Designing a nanobody against a helix-turn-helix protein

The nanobody in this study covered a patch of helices and neighboring loops on a helix-turn-helix protein from Eubacteriales, a surface that mixed acidic, polar and hydrophobic side chains. All structures and binding outcomes described here were computational predictions, not experimental measurements.

Target sequence: MLDYIVIGSRIRKFRQERGITQEDLAFQVNTSTAYISNIERGIKKPSLQKLAEIADVLHVTVNDFIYISPSTANPNFDRDLQYMISMCTPEKQRKITKNIAEIIKMFLSE

Starting nanobody: QVQLVESGGGLVQAEGSLRLSCLVSGDNVIFLIAGWYRQAPGKQREFVARINSYDYIKYADSVRGRFTISKDNSKKTLYLQMGSLQPEDTAVYYCRLVYRGPYWGQGTQVTVSS

Residues were numbered sequentially along each chain, without an antibody numbering scheme. Every mutation was made in the nanobody, and each candidate was built on and compared with the current lead, initially the starting design.

1. Y54I/R96L was disfavored by the calculation. Arg96 in CDR3 had formed a salt bridge with the target's Asp24, while Tyr54 in CDR2 only grazed target Gln28 and Asn30. The candidate had no reliable pose. Losing the charge pair was a plausible cause, though neither mutation was tested alone.

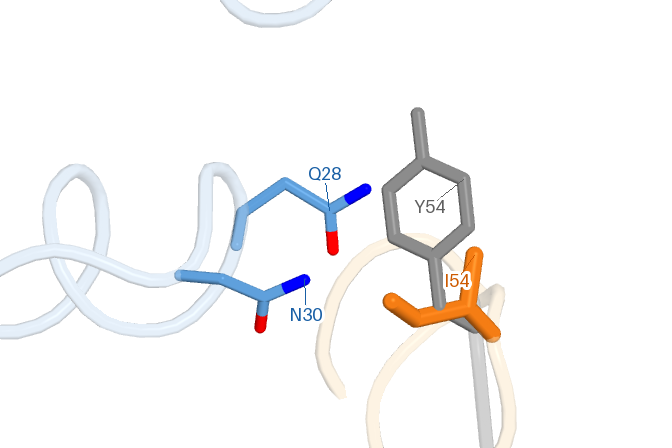
Y54I overlaid on the earlier pose near Gln28 and Asn30, with the old side chain gray, the new one orange and target residues blue. The close-ups each come from a single predicted structure, whose polar contacts are dashed; some don't hold up in repeat predictions, and the text doesn't count them.

2. N52T was predicted to diminish binding. Asn52 in CDR2 had hydrogen-bonded to the backbone of target Phe27 and rested against Phe27 and Gln28. With threonine, the model found no convincing placement, perhaps because the shorter, branched side chain could not reach that backbone.

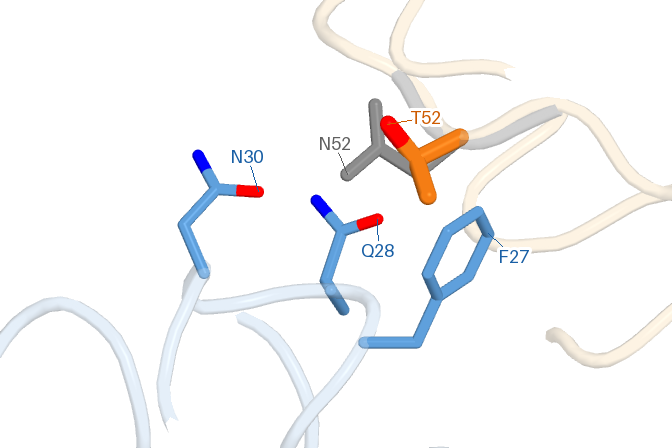
N52T overlaid on the earlier pose, with target Phe27, Gln28 and Asn30.

3. P102F was computed to be unfavorable. Pro102 in CDR3 had lain against Gly19 in a target loop, and the phenylalanine version did not dock with confidence. A large ring may have been too much so close to the target's backbone.

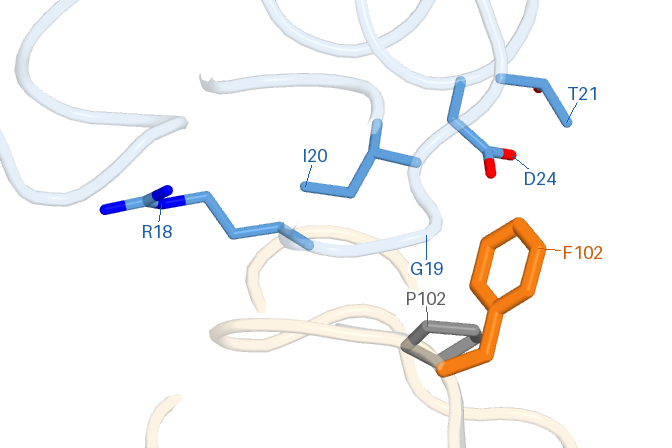
P102F overlaid on the earlier pose, with target Arg18 through Thr21 and Asp24.

4. F31L/P102R was less likely to bind, by the model. Phe31 in CDR1 had made no lasting contact, whereas arginine put a long, charged chain where proline had met target Gly19. The pose became uncertain, and the two effects could not be separated.

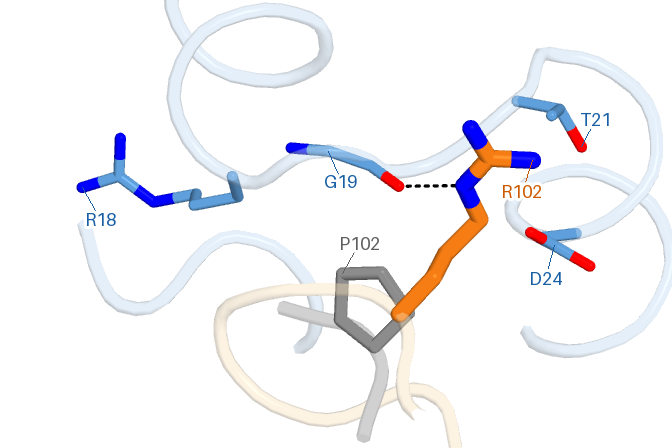
P102R with target Arg18, Gly19, Thr21 and Asp24.

5. Y54H/P102V was strongly favored by the calculation and became the current lead. Val102 kept the contact with target Gly19 and added one with Ile20, while His54 merely brushed Gln28. A compact hydrophobic group seemed to suit that loop, but the gain belonged to the two mutations together.

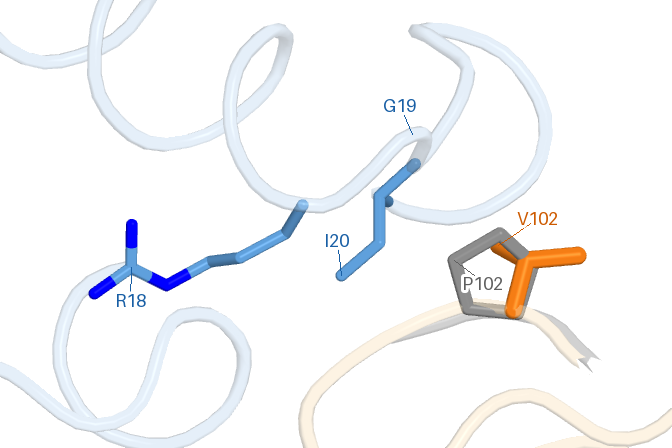
P102V with the old binder overlaid on the new pose, beside target Arg18, Gly19 and Ile20.

6. H54N was computed to be unfavorable, so histidine stayed. Both side chains only skimmed target Gln28, and the contacts did not explain the difference.

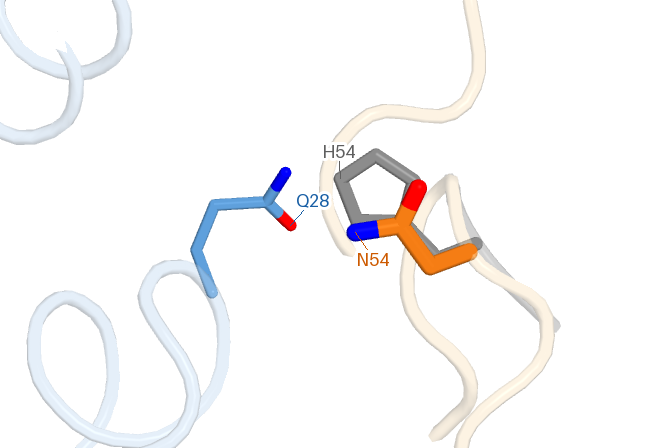
H54N beside target Gln28.

7. The model rated R100F/Y103D, both in CDR3, less likely to bind. Phe100 lay against target His59, as arginine had, and also against Arg18; position 103 made no stable contact in either form. Elsewhere, the nanobody's Lys58 lost a salt bridge to target Glu23, and Val102 left Gly19 and Ile20. Those losses may have outweighed the added contact.

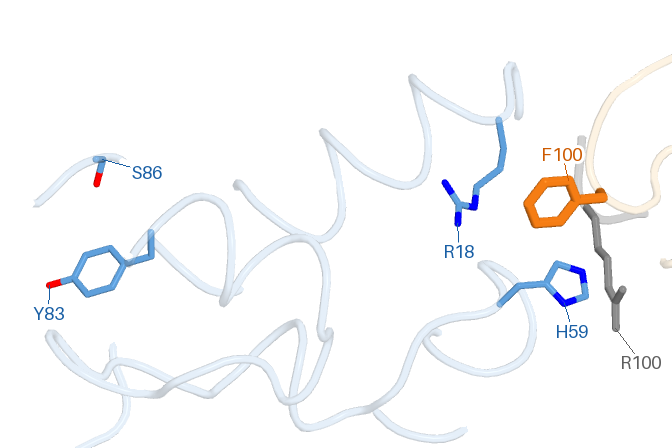
R100F with target Arg18, His59, Tyr83 and Ser86.

8. D27T/I51M was strongly disfavored by the calculation. The nanobody's position 27, in CDR1, stayed off the target, and position 51, in CDR2, hardly met target Phe27 before or after. Yet Lys58 lost its bridge to Glu23 and Val102 its contact with Gly19, suggesting an indirect shift in how the nanobody sat.

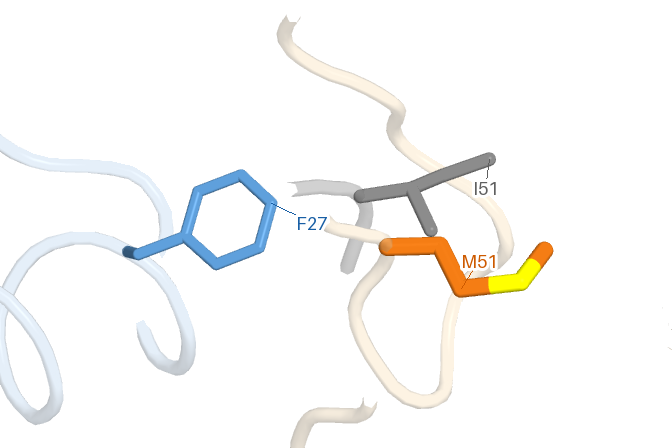
I51M beside target Phe27.

9. I51L/R100S was predicted to diminish binding sharply. Leu51 remained at the fringe of target Phe27, and the short Ser100 gave up most of arginine's contact with target His59. Asn52 gained packing against Gln28 and the Tyr99 backbone a hydrogen bond to His59, but these apparently did not compensate. The Lys58 bridge and Val102's contact with Gly19 were lost again.

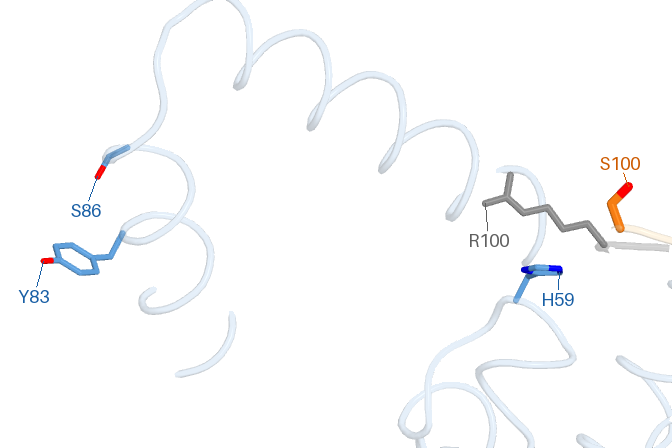
R100S with target His59, Tyr83 and Ser86.

10. The calculation disfavored G101E in CDR3. Glycine had been in faint contact with target Arg18, and glutamate only grazed Arg18 and Tyr83, forming no salt bridge. The loop may have needed glycine's flexibility, though the contacts gave no clear answer.

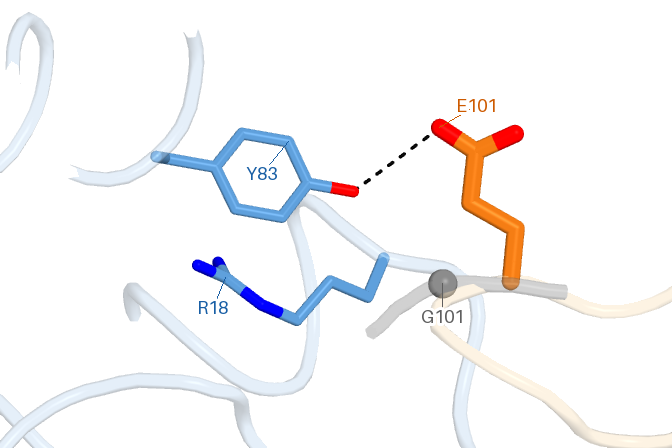
G101E with target Arg18 and Tyr83.

11. Y56L in CDR2 was computed to be highly unfavorable. In the current lead, Tyr56 only brushed target Phe27 and Asn30, yet leucine left the complex without a dependable pose. Such light contacts did not account for so large an effect.

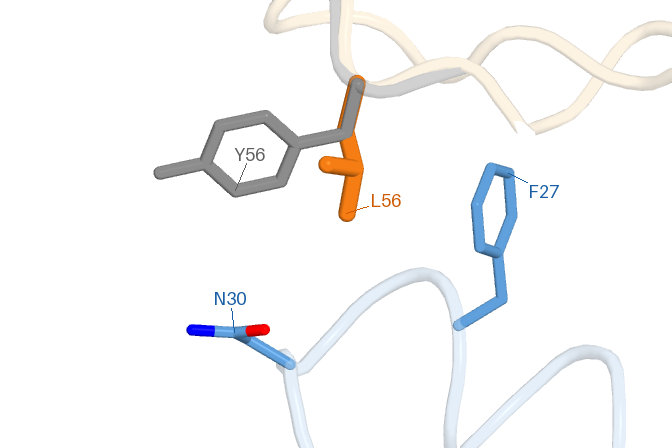
Y56L overlaid on the earlier pose, with target Phe27 and Asn30.

12. Y56N was predicted to boost binding and was carried into the current lead. Asn56 settled against target Phe27, which tyrosine had only skimmed. Since the similarly sized leucine had fared poorly, the amide's polarity or flat shape probably mattered as well as its size.

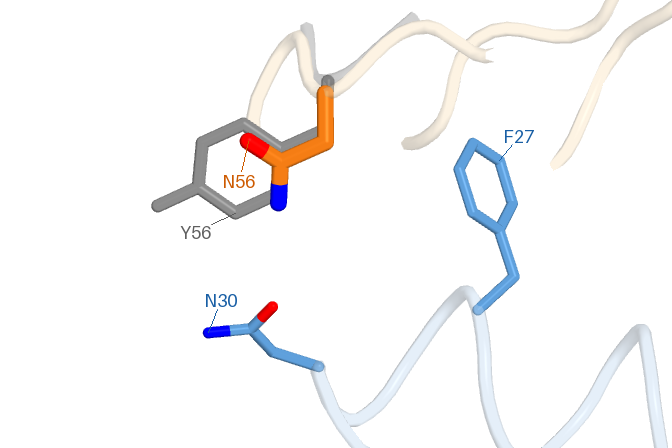
Y56N with target Phe27 and Asn30.

13. With S53D, the nanobody was far less likely to bind, by the model. Ser53 in CDR2 had hydrogen-bonded to target Gln28, and no trustworthy pose emerged with aspartate. It was larger, could not donate a side-chain hydrogen bond, and brought negative charge toward an acidic surface; any of these could have hurt.

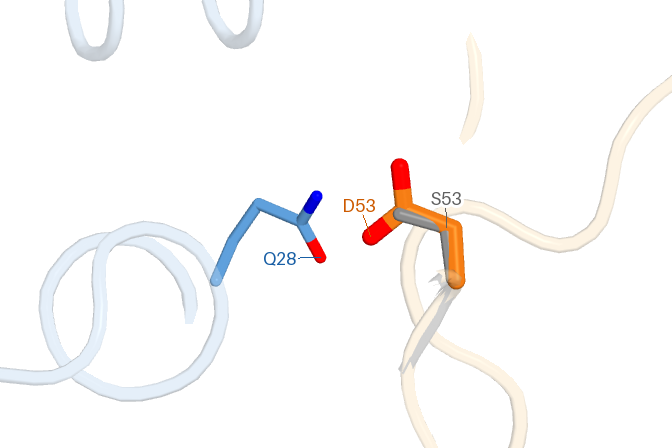
S53D overlaid on the earlier pose, beside target Gln28.

14. I33D was heavily disfavored by the calculation. Ile33 in CDR1 had nestled against target Asp24, Phe27 and Gln28. Aspartate kept the latter two and hydrogen-bonded to Gln28, but placed its charge next to Asp24. The nanobody's Arg50 gained a salt bridge to Asp24, and Asn52 and Asn56 gained hydrogen bonds to Asn30, while Ser53 lost its bond to Gln28 and both Val98 and Val102 left Ile20. Repulsion and lost hydrophobic packing seemed to outweigh the new polar bonds.

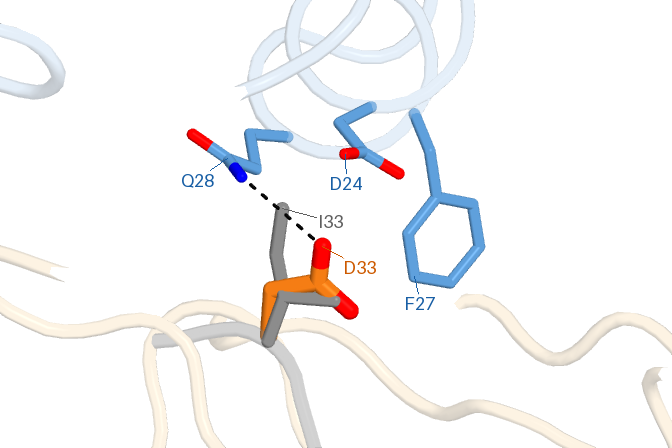
I33D with target Asp24, Phe27 and Gln28.

15. A steep drop in binding was predicted for V102A. Alanine lost valine's packing against target Gly19 and Ile20, making a backbone-to-backbone hydrogen bond with Arg18 instead. The nanobody's Arg100 exchanged its hydrogen bond to His59 for bonds to Tyr83 and Ser86. A methyl group was probably too small to hold CDR3 in place.

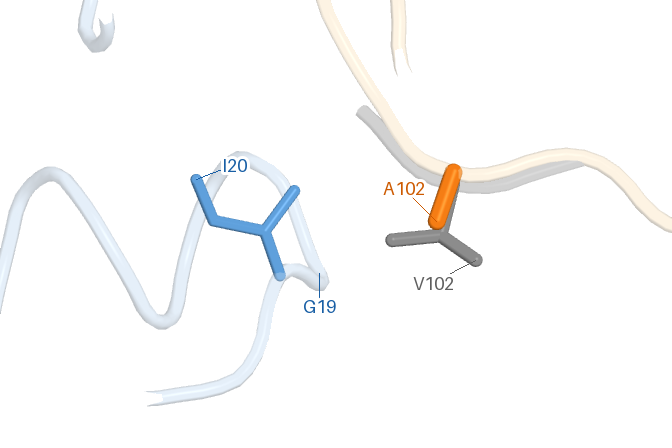
V102A with the old binder overlaid on the new pose, beside target Gly19 and Ile20.

16. N56H/R96G was computed to be very unfavorable. It replaced both the asparagine resting on target Phe27 and the arginine paired with Asp24, and the pose could no longer be defined. Both candidates lacking Arg96 had now behaved this way, which hinted at that bridge's importance, although each carried a second mutation.

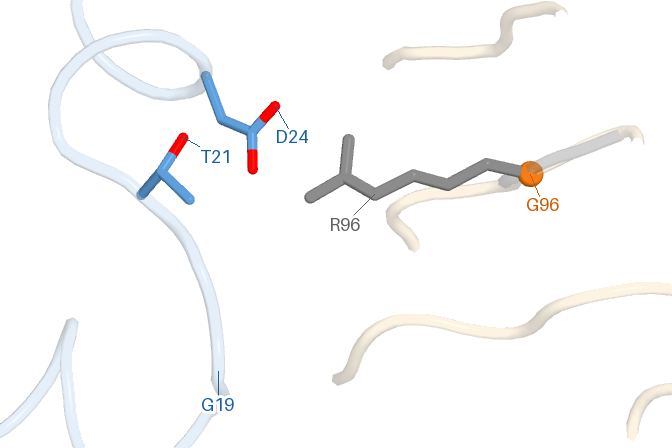
R96G overlaid on the earlier pose, with target Gly19, Thr21 and Asp24.

17. R100L left the nanobody much less likely to bind, by the model. Arg100 had both lain against target His59 and hydrogen-bonded to it. Leucine kept the packing and reached Met87, but could not supply the bond. This single mutation suggested that hydrophobic contact alone was insufficient here, in keeping with the earlier phenylalanine candidate.

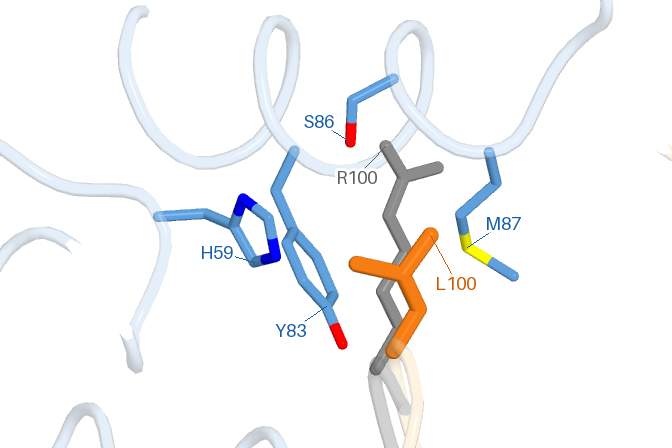
R100L with the old binder overlaid on the new pose, among target His59, Tyr83, Ser86 and Met87.

18. The calculation strongly disfavored L32N/I57V. Leu32 in CDR1 had pressed against target Gln28 and Val57, which asparagine scarcely reached; the nanobody's position 57, in CDR2, stayed marginal to Phe27. Asn52 gained contacts with Gln28 and Asn30, and the Ser53 backbone a hydrogen bond to Gln28. Losing leucine's hydrophobic packing was the likelier cause, though it was not isolated.

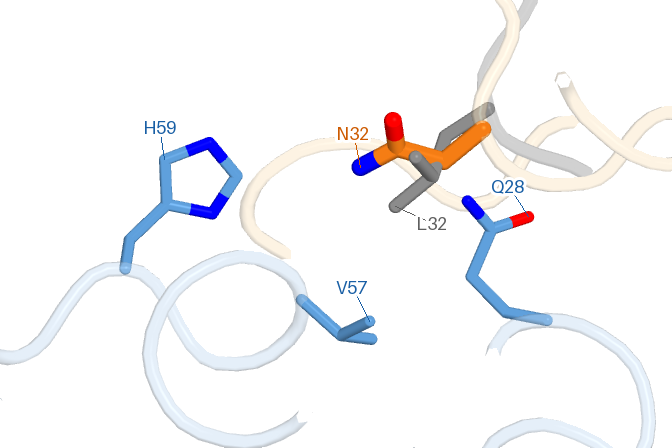
L32N with target Gln28, Val57 and His59.

19. F31L, on its own, was favored by the calculation and joined the current lead. Neither side chain made lasting contact with the target, but the nanobody's Val98 gained packing against target Asp24, so the benefit was presumably indirect. The result cast suspicion on P102R in candidate 4, although the background had since changed.

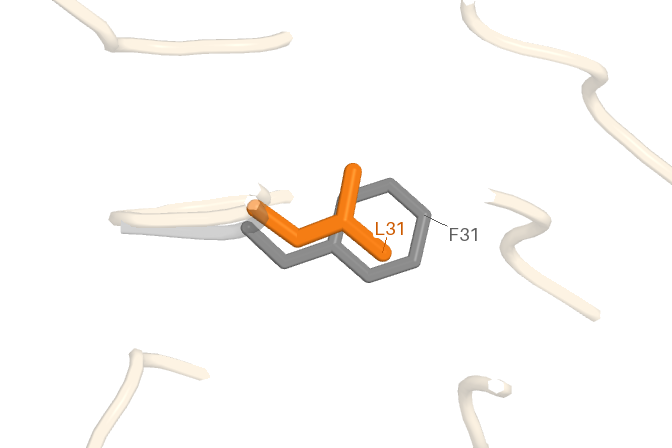
F31L, with no target residue close enough to be drawn.

The best design overall carried F31L/Y54H/Y56N/P102V. It was far more likely to bind than the starting nanobody, by the model, and its predicted interface was confident.

Final nanobody: QVQLVESGGGLVQAEGSLRLSCLVSGDNVILLIAGWYRQAPGKQREFVARINSHDNIKYADSVRGRFTISKDNSKKTLYLQMGSLQPEDTAVYYCRLVYRGVYWGQGTQVTVSS

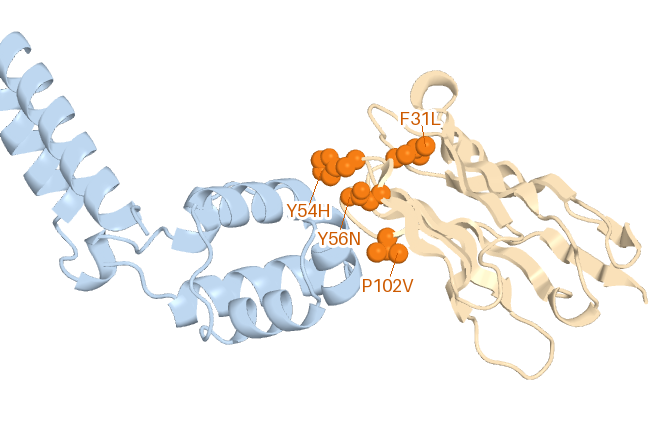
The final complex, with the target pale blue, the nanobody pale orange and side chains differing from the start as orange spheres.

What did this target want from a binder? Along the helix bearing Glu23, Asp24, Phe27 and Gln28, the predictions favored positive charges at nanobody Arg50 and Arg96 to pair with the two acids, hydrophobic Ile33 against the helix face, and Leu32 spanning Gln28 and target Val57. They favored small, neutral hydrogen-bonding residues in CDR2, with Asn52 meeting the Phe27 backbone and Ser53 meeting Gln28. At the target's loops, they favored compact hydrophobic side chains, Val98 on Ile20 and Val102 on Gly19 and Ile20, along with Arg100 to both cover and hydrogen-bond to His59. Around the edge, Leu31, His54, Asn56 and Gly101 were preferred, for less evident reasons.

The predictions argued against acidic residues at nanobody positions 33 and 53, a bulky or tiny side chain at 102, a purely hydrophobic one at 100, and trading hydrophobic packing for extra polar bonds.